Designing a minibinder against a DUF3800 domain-containing protein

How does a small protein hold on to a surface that mixes backbone hydrogen-bonding groups, greasy side chains and charges, all of which need partners once water is pushed aside? That is the problem at this site on our target, a DUF3800 domain-containing protein from Actinomycetota.

Here is the target: MKRLPFTDAFVDESIRGQRYLMACVLVRAHELPTLRSELAELPGPKSSRVHFNAELDGRRAQLLQNFASWPIESFVVMCRRRHGVTEFEARARCLGHIVSALQGRSVERLVIESRQDDLDDERTIRRHRRPEPRLVFEHRRGADEPLLWIADGVAWAAGAGPRWSEHLGDRLAGIVEA

And here is our 68-residue starting binder: DDDDFDDDSRRVRYFSLDDLSEAKLEKIVRLRLRRRRRRGSGGGDDSSLFALLAFLSFLLDILRAQQQ

Predicted complex (target, then binder):
């Protein structure tokens, strides 16, 4: 069976004490508009986005079950911060592996939530990115890109443990400790 | 780290690069292909299976690069 390739990746992190987790969510280009439309209906009346740290457990479970029904793929890279490893170094390690995974799959675009450390991300990506296959990247604000809310939820669930990450079913391919 | 031990008892969905081997990955692939055959072509969503196999292939590439 032949399917269209995944073309876009959406990335967010979760920090759990010494564990630095980065989730990567893959989407096919033709599915982007439908997923954005469905995601845009999810925030509550006083919110411009979904953010899993701010949700109650019942809603978290329902959101993850919704994600599990969607045509996405996801995986998580985690780095344990042992003695001497900074958050910057942990993030760079996770992001470097994500870049390698994306180029190995010929994904075309990487979207990361914009933060104070966007320039550090740029340096990390440029250090690890091969010239081919082409991978472009951009930073977007969370409120402006609803697909980042899926990455937020996947990272949260992976960090929270198996009882939460199991809601994602086969849409979470795995968690790799780097 | 006692927390690592509990995480390491998780099934096929958790992979530590320090503990991963080609033999372990090959076993995971075999088990997933067996489940697919038992369910038939429509069972278990083929796109989820391909996503997992692609991720395992990525892990294999990392392991082989580390042996260089």

All structures and binding changes here are computed, with nothing measured in the lab.

At the start, the backbone of binder residues Arg13, Phe15 and Leu17 pairs with a target strand at Ile175 and Glu177, and the binder's second helix lies alongside. Each variant is made from the best design so far, which I call the parent. Mutated residues are always the binder's, and the residues they touch are the target's.

We begin with Ser16 to Lys, where the serine only grazes Glu177. The variant is predicted to bind more strongly than the parent, so we keep it. Lys16 rests against Glu177, and a longer, positive side chain probably suits that acidic neighbour.

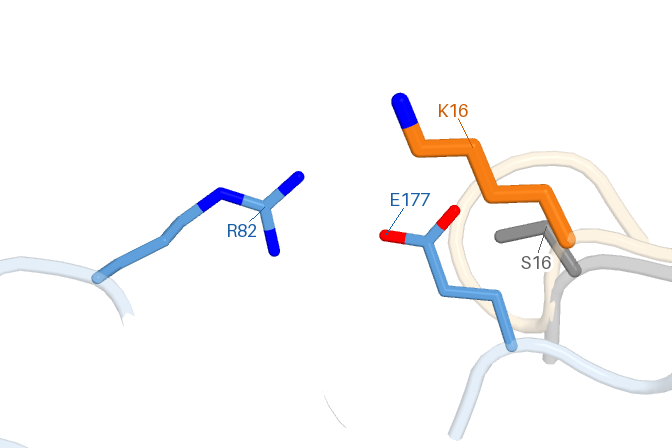
Ser16 to Lys, with the old side chain gray, the new one orange, and target residues Arg82 and Glu177 blue. Here and below, any dashes link polar atoms that lie close in one sampled model; the text counts only contacts that most of the models share.

Next come Arg13 to Phe, Ala51 to Thr and Arg64 to Lys. Arg13 pairs with Ile175, Ala51 touches Glu73, and Arg64 has no steady partner. The computed verdict is strongly destabilizing for binding. The binder can no longer be placed reliably, so no contacts tell us which mutation is responsible.

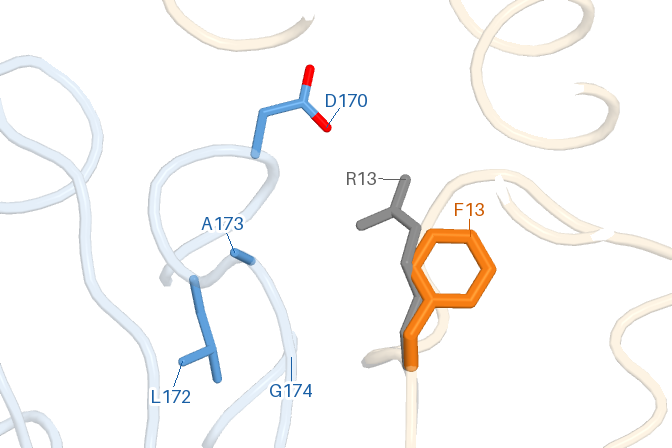
Arg13 to Phe, with target residues Asp170, Leu172, Ala173 and Gly174.

Now take Phe15 to Val with Ser47 to Arg. Besides its backbone bonds, Phe15 touches Val176, while Ser47 brushes Arg3. Against the parent, the predicted outcome is a loss. Val15 keeps the backbone bonds but gives up Val176, and Arg47 meets the like-charged Arg171. The binder shifts, and its Val12 leaves Ser165, Glu166 and Leu172. Lost packing and repulsion could both contribute.

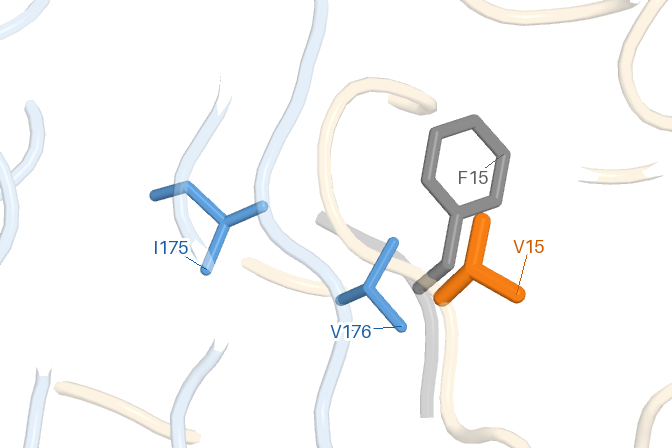
Phe15 to Val, with target residues Ile175 and Val176.

Ala51 to Ser and Ala54 to Arg replace methyl groups lying against Glu73 and Arg105, respectively. This variant is expected to bind about as strongly as the parent, which stays. Ser51 hydrogen-bonds to the Asp170 backbone and Arg54 forms a salt bridge with Glu73. But Arg54 also sits near the positive Arg105, and the binder's Phe55 loses Val176, so gains and costs may cancel.

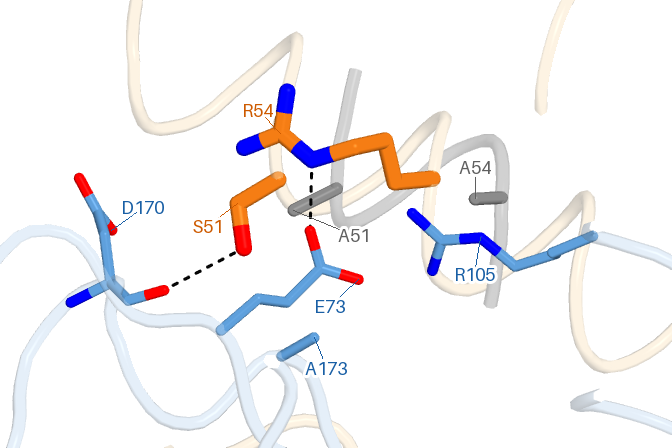
Ala54 to Arg and Ala51 to Ser, with target residues Glu73, Arg105, Asp170 and Ala173.

What about Ala51 to Leu, enlarging the side chain beside Glu73? The prediction is that it destabilizes binding. Leucine reaches both Glu73 and Asp170, but along the binder's helix, Ser48 loses Asp170, Phe55 loses Val176 and Phe58 loses His97. A bulky, greasy group between two acids may unseat the helix.

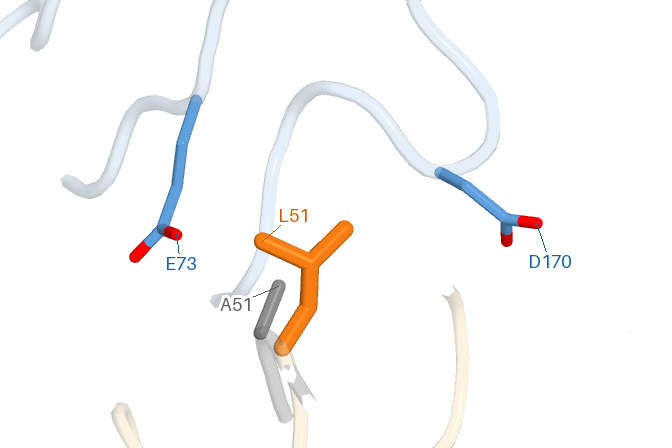
Ala51 to Leu, with target residues Glu73 and Asp170.

Here is Ala54 to Arg alone, again replacing the alanine against Arg105. The modelled outcome is a wash. The salt bridge with Glu73 forms, but perhaps only repays the cost of taking water away from both charges.

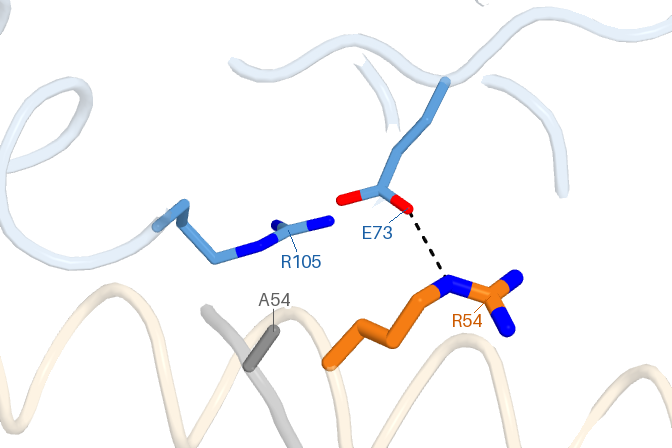
Ala54 to Arg, with target residues Glu73 and Arg105.

The next variant combines Phe15 to Val, Lys16 to Arg and Gln66 to His. In the parent, Phe15 touches Val176, Lys16 touches Glu177, and Gln66 has no lasting contact. Predicted binding is weaker than the parent's. Arg16 makes a salt bridge with Glu177 but approaches the positive Arg82, and His66 skims His97. Once again position 15 loses Val176 and the binder's Val12 loses its packing, which casts suspicion on the shared valine mutation without isolating it.

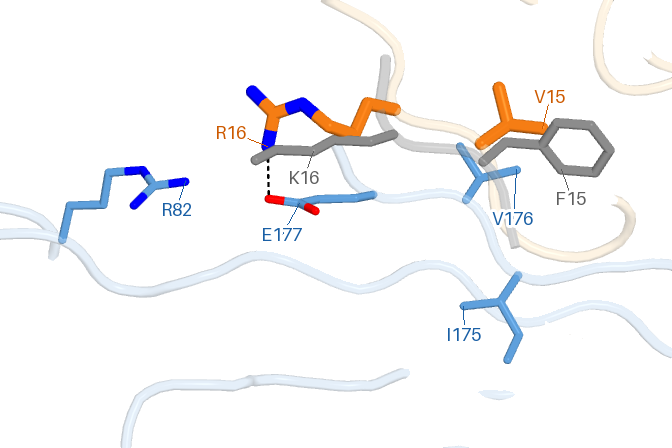
Phe15 to Val and Lys16 to Arg, with target residues Arg82, Ile175, Val176 and Glu177.

Back on the helix, consider Ser47 to Arg, Ala54 to Arg and Phe58 to Ile. Ser47 brushes Arg3, Ala54 meets Arg105, and Phe58 lies across Phe75, Val77, His97 and Ala101. The computed verdict is stabilizing, and all three mutations carry forward. Arg47 now forms a salt bridge with Asp170, Arg54 forms one with Glu73, and Ile58 sits against Phe75 and Arg105. The binder's Leu17, Asp61 and Ile62 gain contacts with His97, Gly104 and Ala101, respectively. The smaller isoleucine may let the helix settle where both bridges are useful, though we cannot credit any one mutation.

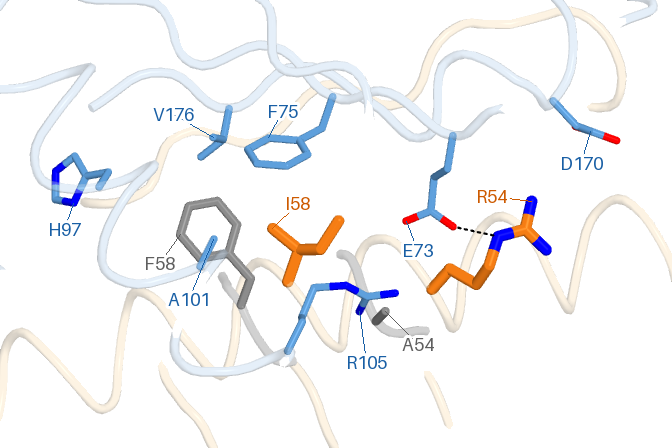
Phe58 to Ile and Ala54 to Arg, with target residues including Glu73, Phe75, His97, Ala101 and Arg105.

On this parent we have Arg10 to Lys with Phe15 to Tyr. Arg10 hardly reaches Glu166, and Phe15 now makes only its backbone bonds to Ile175 and Glu177. The predicted outcome is neither gain nor loss. Both new residues repeat the old contacts, suggesting that a second kind of aromatic ring serves at position 15.

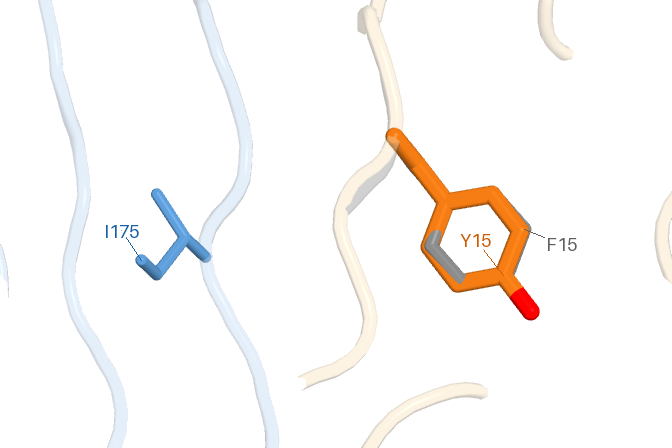
Phe15 to Tyr, with target residue Ile175.

Leu59 to Lys changes a helix residue resting on Val176. The variant is predicted to bind far less strongly than the parent. No trustworthy bound arrangement emerges, but the likely trouble is a charge forced into a hydrophobic contact.

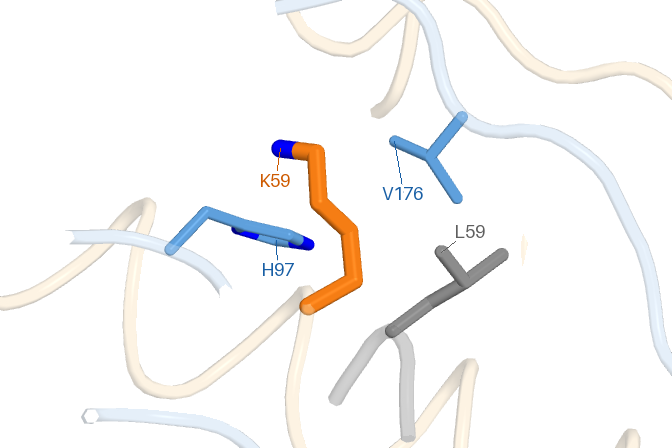
Leu59 to Lys, with target residues His97 and Val176.

Now consider Arg13 to Lys. Here the arginine makes a salt bridge with Asp170, hydrogen-bonds to the Ala173 backbone and pairs with Ile175. The modelled verdict is neutral for binding. Lysine keeps only the backbone pairing, while the binder's Val12 picks up Gly174, so the arginine's side-chain bonds appear dispensable.

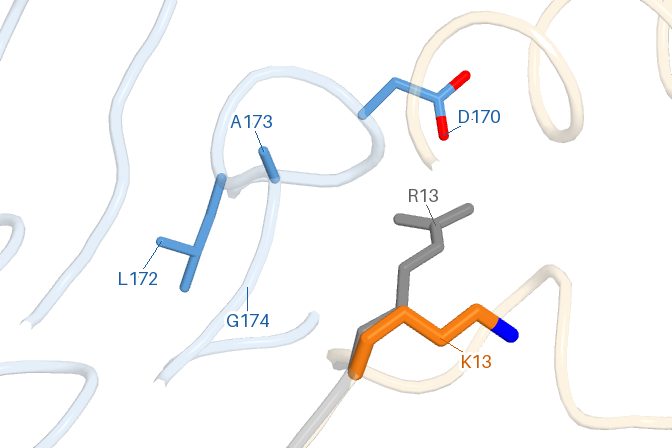
Arg13 to Lys, with target residues Asp170, Leu172, Ala173 and Gly174.

Phe55 to Trp enlarges a ring that covers Phe75 and the target stretch from Ala173 to Val176. Compared with the parent, the computed outcome is a wash. Tryptophan covers the same residues, so there seems to be room for it but no extra reward.

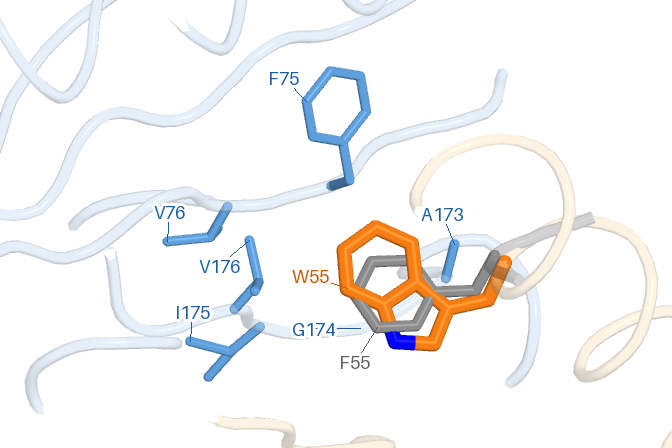
Phe55 to Trp, with target residues including Phe75, Ala173, Gly174 and Val176.

Next we pair Arg38 to Ala with Ala51 to Thr. Arg38, in the first helix, has no steady target contact, and Ala51 now touches Asp170. The variant is expected to bind more strongly, and it becomes the parent. Thr51 hydrogen-bonds to Asp170 and nestles against it and Ala173, while Ala38 still finds no partner. That makes threonine the likelier contributor, though it is not tested alone. It also appeared in an earlier large loss, so its surroundings probably matter.

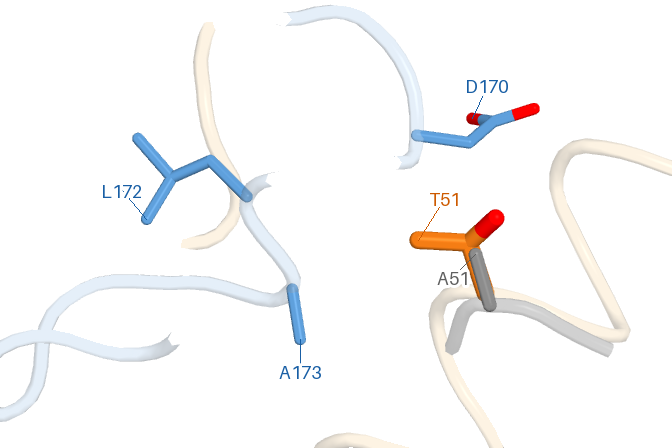
Ala51 to Thr, with target residues Asp170, Leu172 and Ala173.

Asp61 to Ser shortens a side chain lying against Gly104. The predicted effect on binding is neutral. Serine only skims Ser100, Ala101 and Gly104, and the binder's Ile58 loses Arg105, suggesting that little depends on this aspartate.

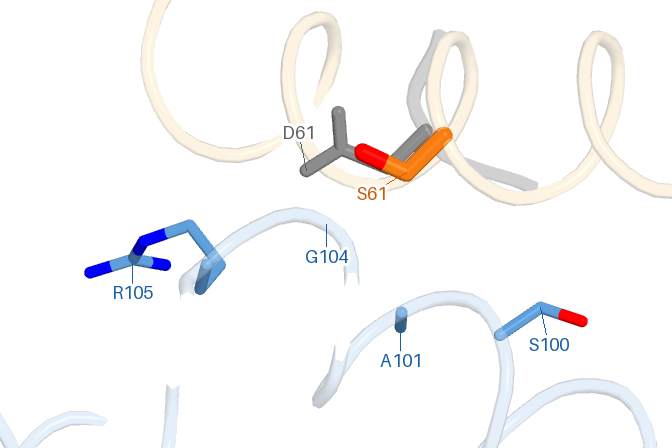
Asp61 to Ser, with target residues Ser100, Ala101, Gly104 and Arg105.

Now take Arg11 to Glu, Arg13 to Phe and Leu31 to Glu. Only Arg13 has steady partners, the backbones of Leu172, Ala173 and Ile175. The modelled outcome is about even with the parent. Phe13 retains just the Ile175 pairing, Glu11 grazes Glu166, and Glu31 has no partner. Elsewhere, the binder's Asp61 gains a salt bridge with Arg105 and its Thr51 loses packing against Asp170. Again, position 13 seems to work mainly through its backbone.

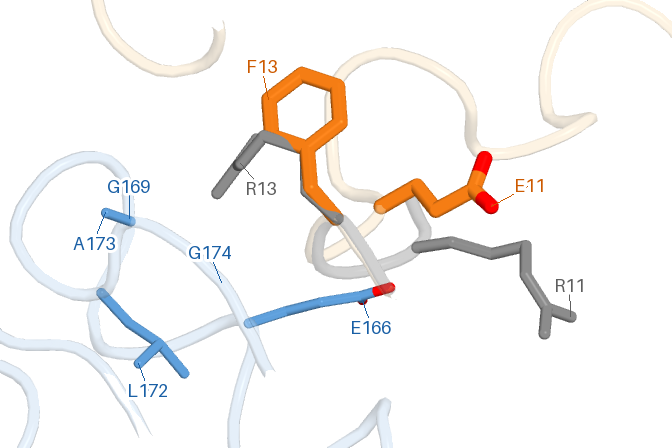
Arg13 to Phe and Arg11 to Glu, with target residues Glu166, Gly169, Leu172, Ala173 and Gly174.

The best design therefore carries Ser16 to Lys, Arg38 to Ala, Ser47 to Arg, Ala51 to Thr, Ala54 to Arg and Phe58 to Ile. Its interface is confidently modelled, and its predicted binding is far better than the starting design's.

Here is its sequence: DDDDFDDDSRRVRYFKLDDLSEAKLEKIVRLRLRRRRARGSGGGDDRSLFTLLRFLSILLDILRAQQQ

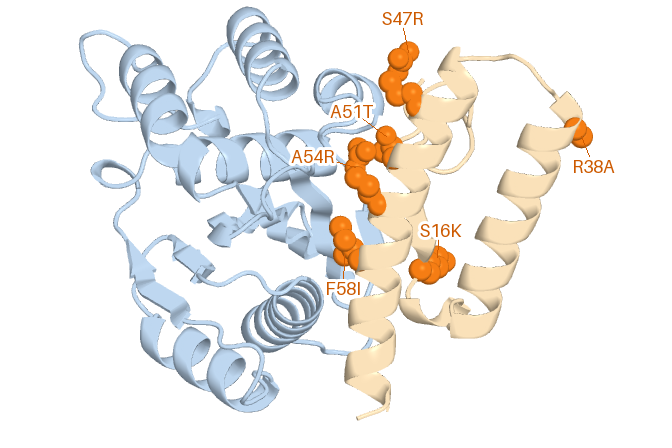
The final complex, with the target pale blue, the binder pale orange, and side chains that differ from the start as orange spheres.

So what does this target want? The predictions favor a binder whose backbone at positions 13, 15 and 17 pairs with the target's Ile175 and Glu177, with an aromatic ring at 15 and lysine at 16. The side chain at 13 can vary.

On the binder's helix, they favor a hydrophobic face over the target's Phe75 and Val176, with a large aromatic at 55 and leucine at 59. Isoleucine at 58 is favored as a set with arginines at 47 and 54, which reach the target's Asp170 and Glu73. In that setting, position 51 appears to suit a small hydrogen-bonding residue, threonine. The predictions argue against a bulky leucine at 51, probably against valine at 15, and strongly against lysine at 59.